The target is a metal-dependent transcriptional regulator from Lachnoclostridium.

Target sequence: MEDYLEAIYCLQLQTGQVHSIDVAEYLKVSKPSVSGAMKALREKKLVVKEEDGVLHLTEEGKKLAEAVYEKHVFFQRMFTKLGVDEQVAGRDACLVEHAVSDEVFEKLKEKYSHVLENEDQ

Starting nanobody, numbered sequentially along its chain: QVQLQESGGGLVQAGGSLRLSCAASGRSISTDIMGWYRQAPGKERELVATIPPHGYPVYADSVRGRFTIARDNAKNTVYLQMNSLNPEDTAVYYCNAKVLSLETGEILDYWGQGTQVTVSS

All structures and binding effects here come from computation, not experiment.

The first design combines I33P in CDR1 with S101D and I107V in CDR3. In the starting nanobody, I33 rests on target L13 and Q14, S101 hydrogen-bonds to target E117, and I107 lies against target L13 and Y69. The combination is predicted to be tolerated, without a gain, so the start remains the current lead. P33 only grazes the target, D101 puts a negative charge beside target E117, and V107 keeps just L13. New contacts, including a hydrogen bond from the binder's M34 backbone to target Q14, may offset these losses.

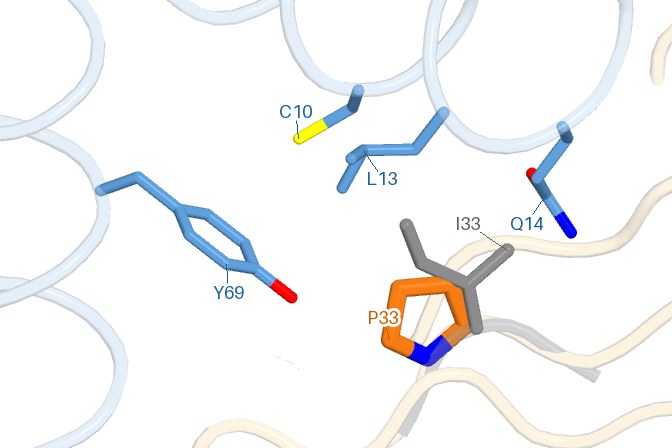
I33P beside target L13, Q14 and Y69, with the old side chain in gray, the new one in orange and target residues in blue. Throughout, dashed lines are the polar contacts of just the one model drawn; only those that persist from model to model count as bonds in the text.

R27K, T31N and I33Q all fall in CDR1. R27 sits near the like-charged target R77, T31 touches target Q76 and hydrogen-bonds to R77, and I33 covers target L13 and Q14. This design is a poorer predicted binder. K27 forms a salt bridge with target E119, N31 moves its hydrogen bond to target Q76, and Q33 bonds to the backbone of target C10. These polar contacts may not repay the lost R77 bond and isoleucine packing, though no single mutation can be blamed.

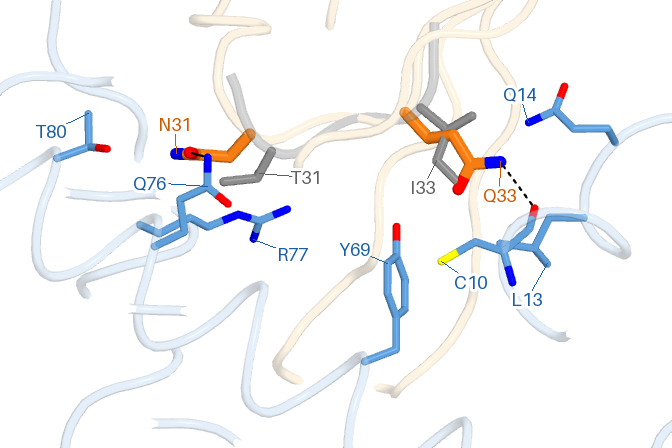
T31N and I33Q with target C10, L13, Q14, Q76 and R77.

H54Y changes a CDR2 histidine that hydrogen-bonds to target H72 and touches C94. Predicted binding stays about level. The tyrosine keeps both neighbors, reaches target Y69 and bonds to E6 instead of H72. Binder Y56 loses its backbone bond to target Y26, so gains and losses plausibly cancel.

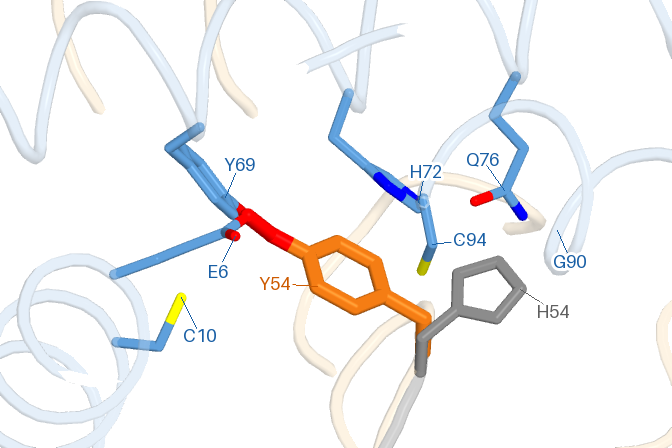
H54Y among target E6, Y69, H72 and C94.

The next design carries T31V, I33R and Y56F. T31 bonds to target R77, I33 sits on target L13 and Q14, and Y56 pairs its backbone with target Y26 while touching L27 and K28. The predicted effect is strongly negative. No reliable bound arrangement emerges, so contacts cannot explain the result. Losing the threonine hydroxyl or placing a long, charged arginine at a packing position could contribute.

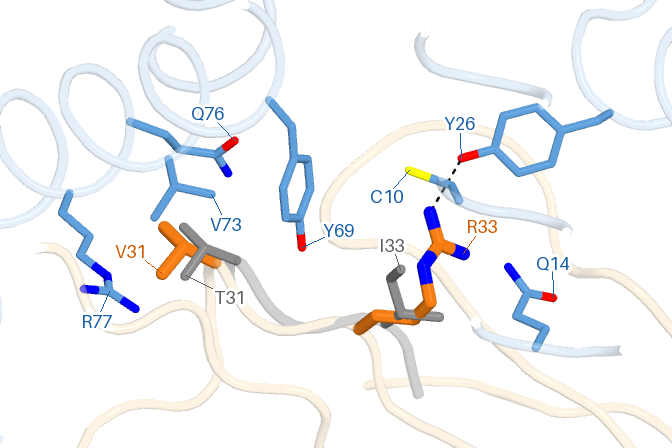
T31V and I33R with target Q14, Y69, Q76 and R77.

H54L puts an aliphatic side chain in place of the histidine that contacts target H72 and C94. The mutation is predicted to be tolerated, and the current lead stands. Leucine leans on target H72 without a hydrogen bond, which suggests that the histidine's bond is dispensable.

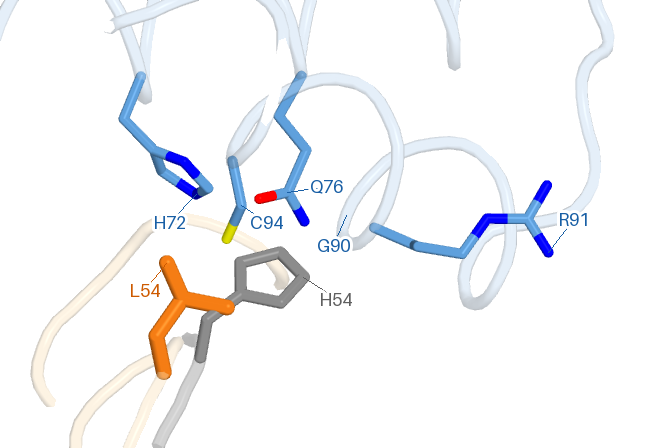
H54L near target H72, Q76 and C94.

T31L comes together with L102S and E103T in CDR3. T31 bonds to target R77, L102 nestles among target V73, F74, R77 and L116, and E103 lies against the like-charged target E117. The result is a much poorer predicted binder. L31 loses the bond to target R77, and S102 gains one but gives up the leucine's packing, while T103 stays on target E117. Emptying a largely hydrophobic pocket is a likely cost, possibly compounded by the change at 31.

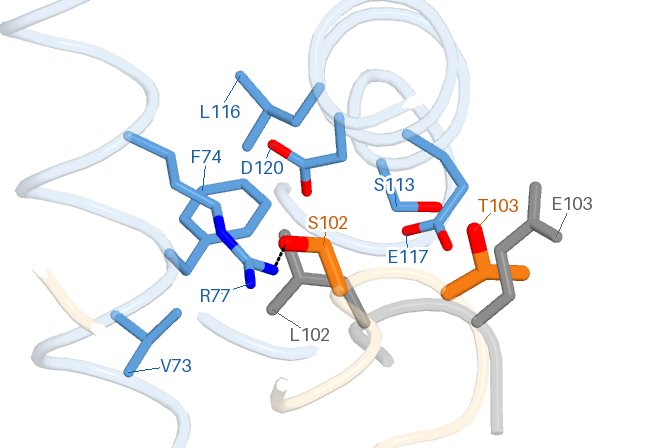
L102S and E103T with target V73, F74, R77, L116 and E117.

L102R changes only the leucine held by target V73, F74, R77 and L116. It is predicted to weaken binding. The arginine reaches target L116 and E117, but leaves V73 and F74 and brings its positive charge close to R77. Lost nonpolar contact and repulsion probably outweigh its new hydrogen bond to the L116 backbone.

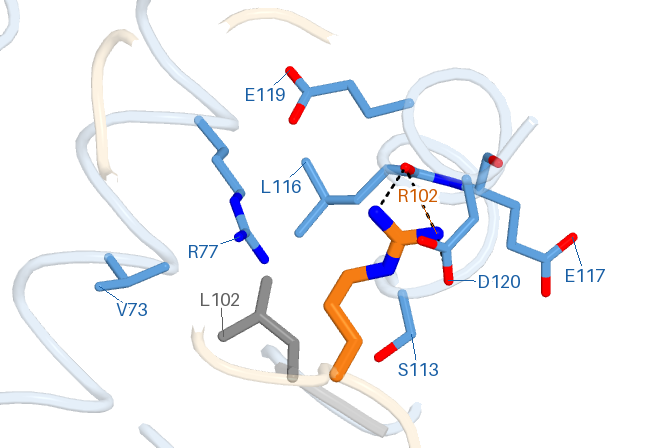
L102R beside target V73, R77, L116 and E117.

T31I replaces the threonine that touches target Q76 and bonds to R77. The predicted effect is negative. Isoleucine spreads farther, onto target H72 and V73, but cannot make the hydrogen bond. The backbone bonds from binder S30 to target Q76 and from binder L100 to target R77 also disappear. A small hydroxyl-bearing residue seems to serve this polar network better than added bulk.

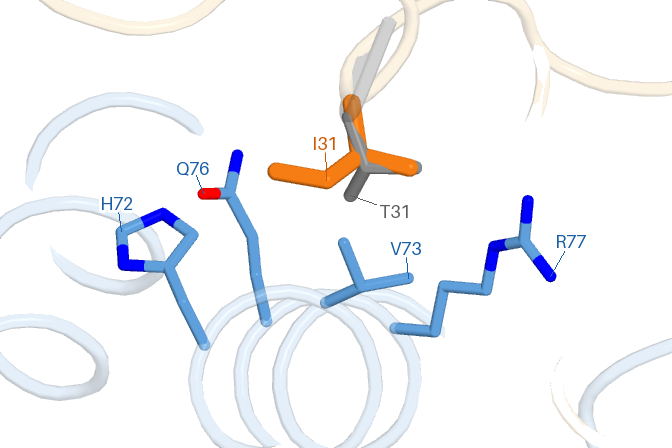
T31I with target H72, V73, Q76 and R77.

R27Y removes the CDR1 positive charge that lies near target R77. Predicted binding is essentially unchanged, and the start is still the current lead. The tyrosine settles against target N118, to which the binder's S28 backbone now bonds. Any repulsion between the two arginines was apparently minor.

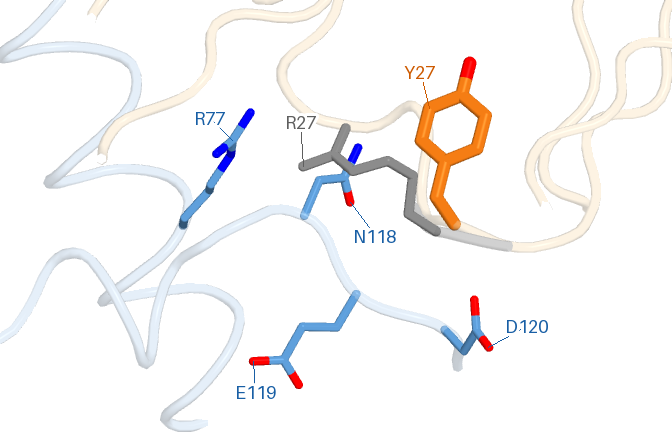
R27Y near target R77, N118 and E119.

H54F puts a nonpolar ring where histidine bonds to target H72 and touches C94. It is predicted to strengthen binding, and this design becomes the current lead. Phenylalanine lies along target Y69, H72, V73 and Q76. Since tyrosine and leucine brought no gain, this helical surface may prefer a flat aromatic ring without a polar group.

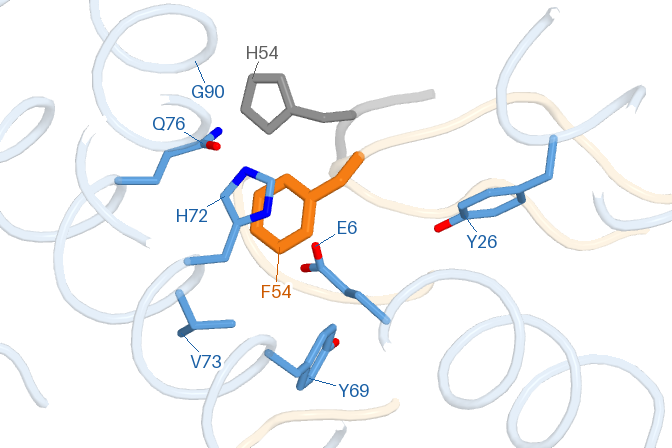
H54F with target Y69, H72, V73 and Q76.

On the H54F background, R27S shortens the arginine near target R77. The predicted effect is neutral, and the mutation is not kept. Serine merely brushes target E119. As with tyrosine, removing the charge makes little difference, suggesting that position 27 is peripheral.

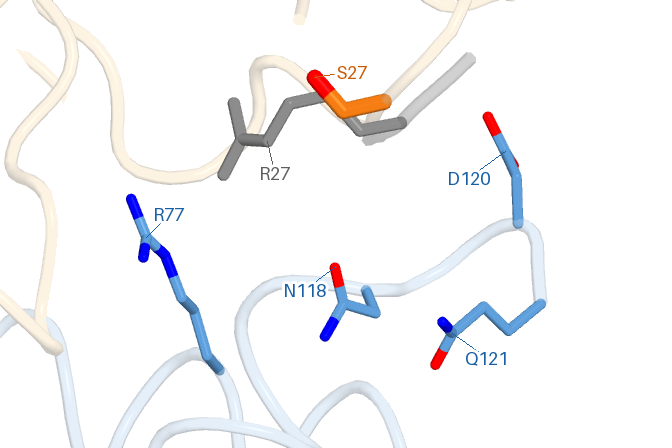
R27S near target R77, N118 and D120.

P52N replaces a CDR2 proline that rests against target Q14 and Y26. This design is a better predicted binder, so P52N joins H54F in the current lead. Asparagine hydrogen-bonds to both target residues, probably satisfying polar groups that proline could only touch. Binder F54 also shifts from target V73 and Q76 toward C10 and C94, so loop rearrangement may contribute.

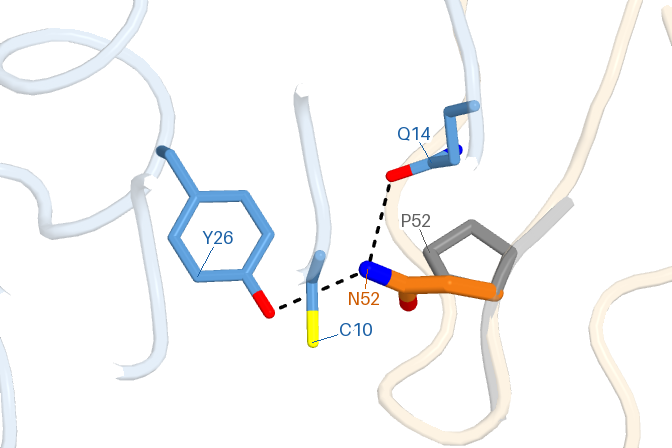
P52N with target C10, Q14 and Y26.

S30R enlarges a CDR1 serine whose backbone bonds to target Q76. The mutation is predicted to be tolerated but does not displace the current lead. Arginine lies against target T80, and binder L102 gains contact with target V73 and R77. Losing the Q76 bond and the salt bridge from binder D32 to target R77 may balance this.

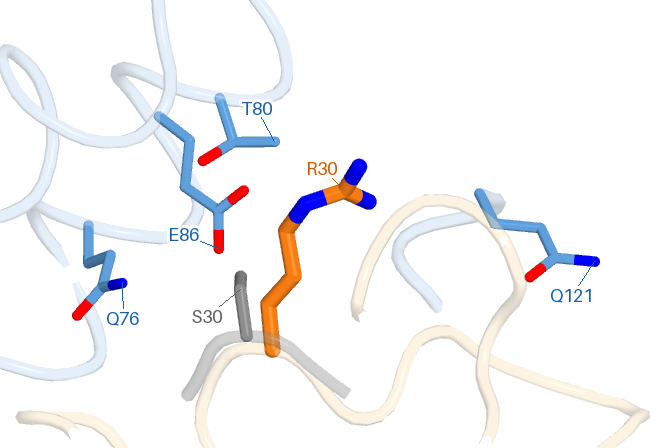
S30R near target Q76, T80 and E86.

G26P, S28D and P53K alter residues with little hold on the target. G26 skims target D120, S28 has no stable partner, and P53 just reaches target Y69. Predicted binding hardly moves, and none is retained. P26 meets target E119, D28 grazes target T80, and K53 lies on target Y69 and H72 while forming a salt bridge with E6. The cost of desolvating new charges, along with the lost bond from binder S101 to target E117, may absorb any benefit.

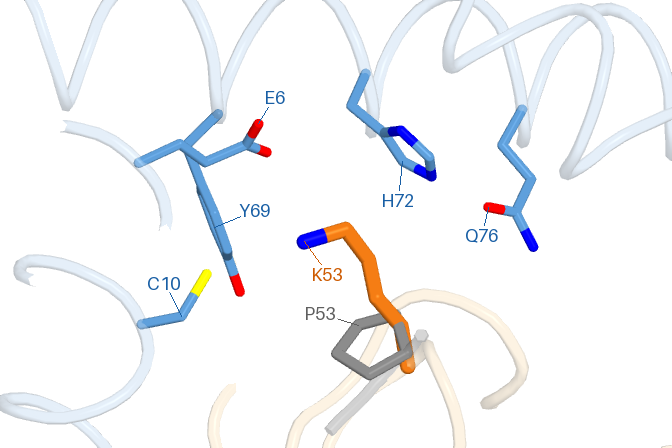
P53K with target E6, Y69 and H72.

Another design combines P53L, G55D and E103V. P53 has only glancing contact with target Y69, G55 has no consistent contact, and E103 makes a backbone bond to target E117 despite their like charges. The set is predicted to be advantageous, and all three enter the current lead. L53 covers target Y69 and H72, while D55 still has no steady partner. V103 keeps the backbone bond and rests on target H114 and E117, and binder L102 adds a backbone bond to target S113. Added nonpolar packing and relief of repulsion are both plausible causes, but their shares cannot be separated.

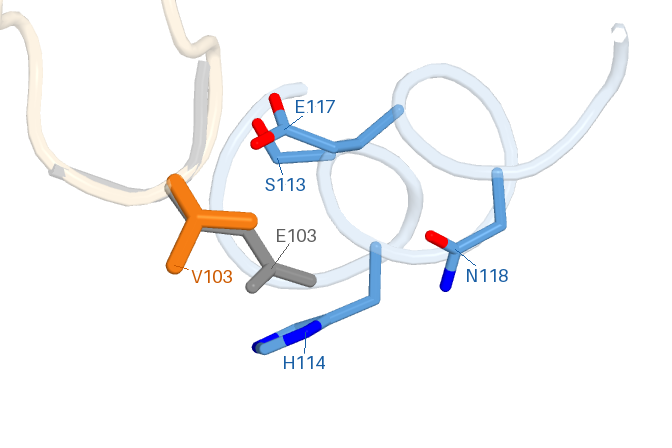
E103V beside target S113, H114 and E117.

V103H exchanges the new valine, which sits on target H114 and E117. Predicted binding is about the same, so valine stays. Histidine keeps the same partners and the backbone bond to target E117, suggesting that side-chain shape matters little here.

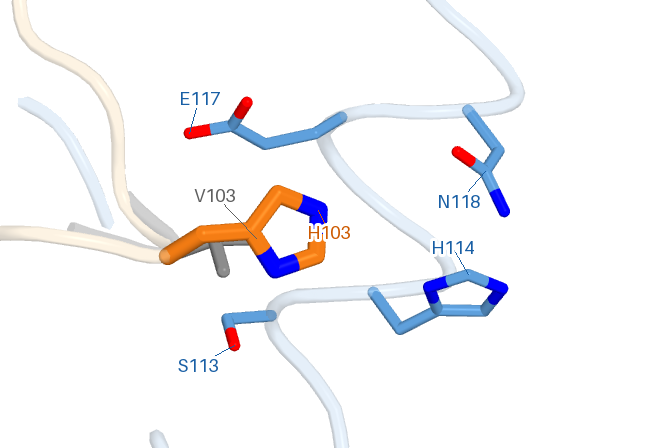
V103H beside target S113, H114 and E117.

G26A adds a methyl group to a CDR1 glycine at the fringe of target D120 and Q121. The predicted effect is negligible, and the current lead is unchanged. Alanine scarcely reaches target Q121, so it probably has little surface to bury.

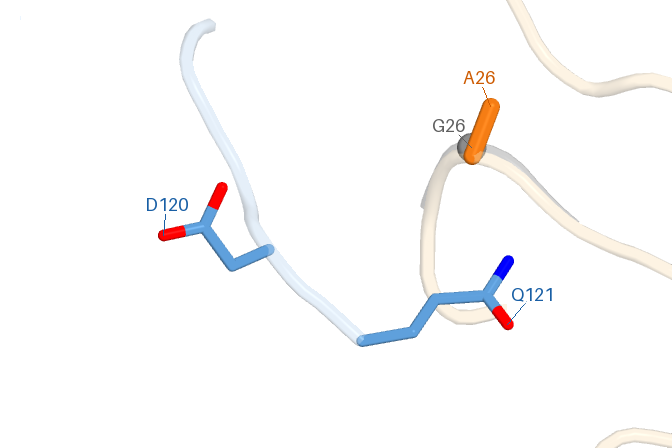
G26A near target D120 and Q121.

The best design overall carries P52N, P53L, H54F, G55D and E103V. It is a far better predicted binder than the start, with a confidently modelled interface.

Final sequence: QVQLQESGGGLVQAGGSLRLSCAASGRSISTDIMGWYRQAPGKERELVATINLFDYPVYADSVRGRFTIARDNAKNTVYLQMNSLNPEDTAVYYCNAKVLSLVTGEILDYWGQGTQVTVSS

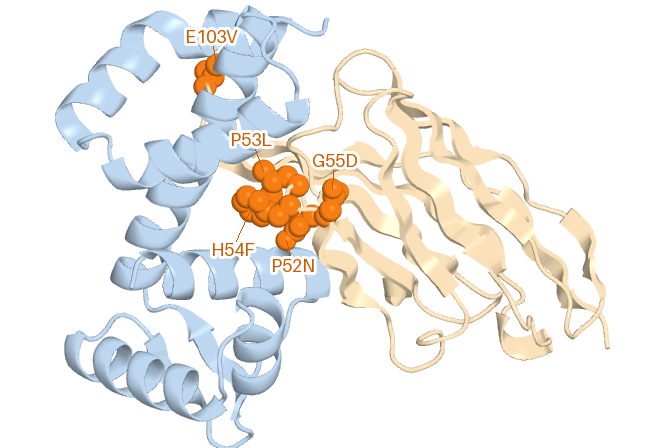
The whole final complex, with the target in pale blue, the binder in pale orange and the side chains that differ from the start as orange spheres.

Against this target, the predictions favor a CDR2 that pairs hydrogen bonding with nonpolar packing: asparagine at 52 for target Q14 and Y26, and phenylalanine at 54 against target H72 and C94. Leucine at 53, on target Y69 and H72, and valine at 103, beside target E117, are favored as part of a set with G55D, and histidine serves about equally at 103. The predictions also favor keeping hydrophobic L102 among target F74, R77 and L116, and small, polar T31 bonded to target R77. Binder positions 26, 27 and 30 accept the substitutions tried without a predicted gain. The changes to avoid are polar or positive residues at 102, replacements at 31 that lose the R77 bond and, less certainly because they appear only in combinations, long polar or charged residues at 33.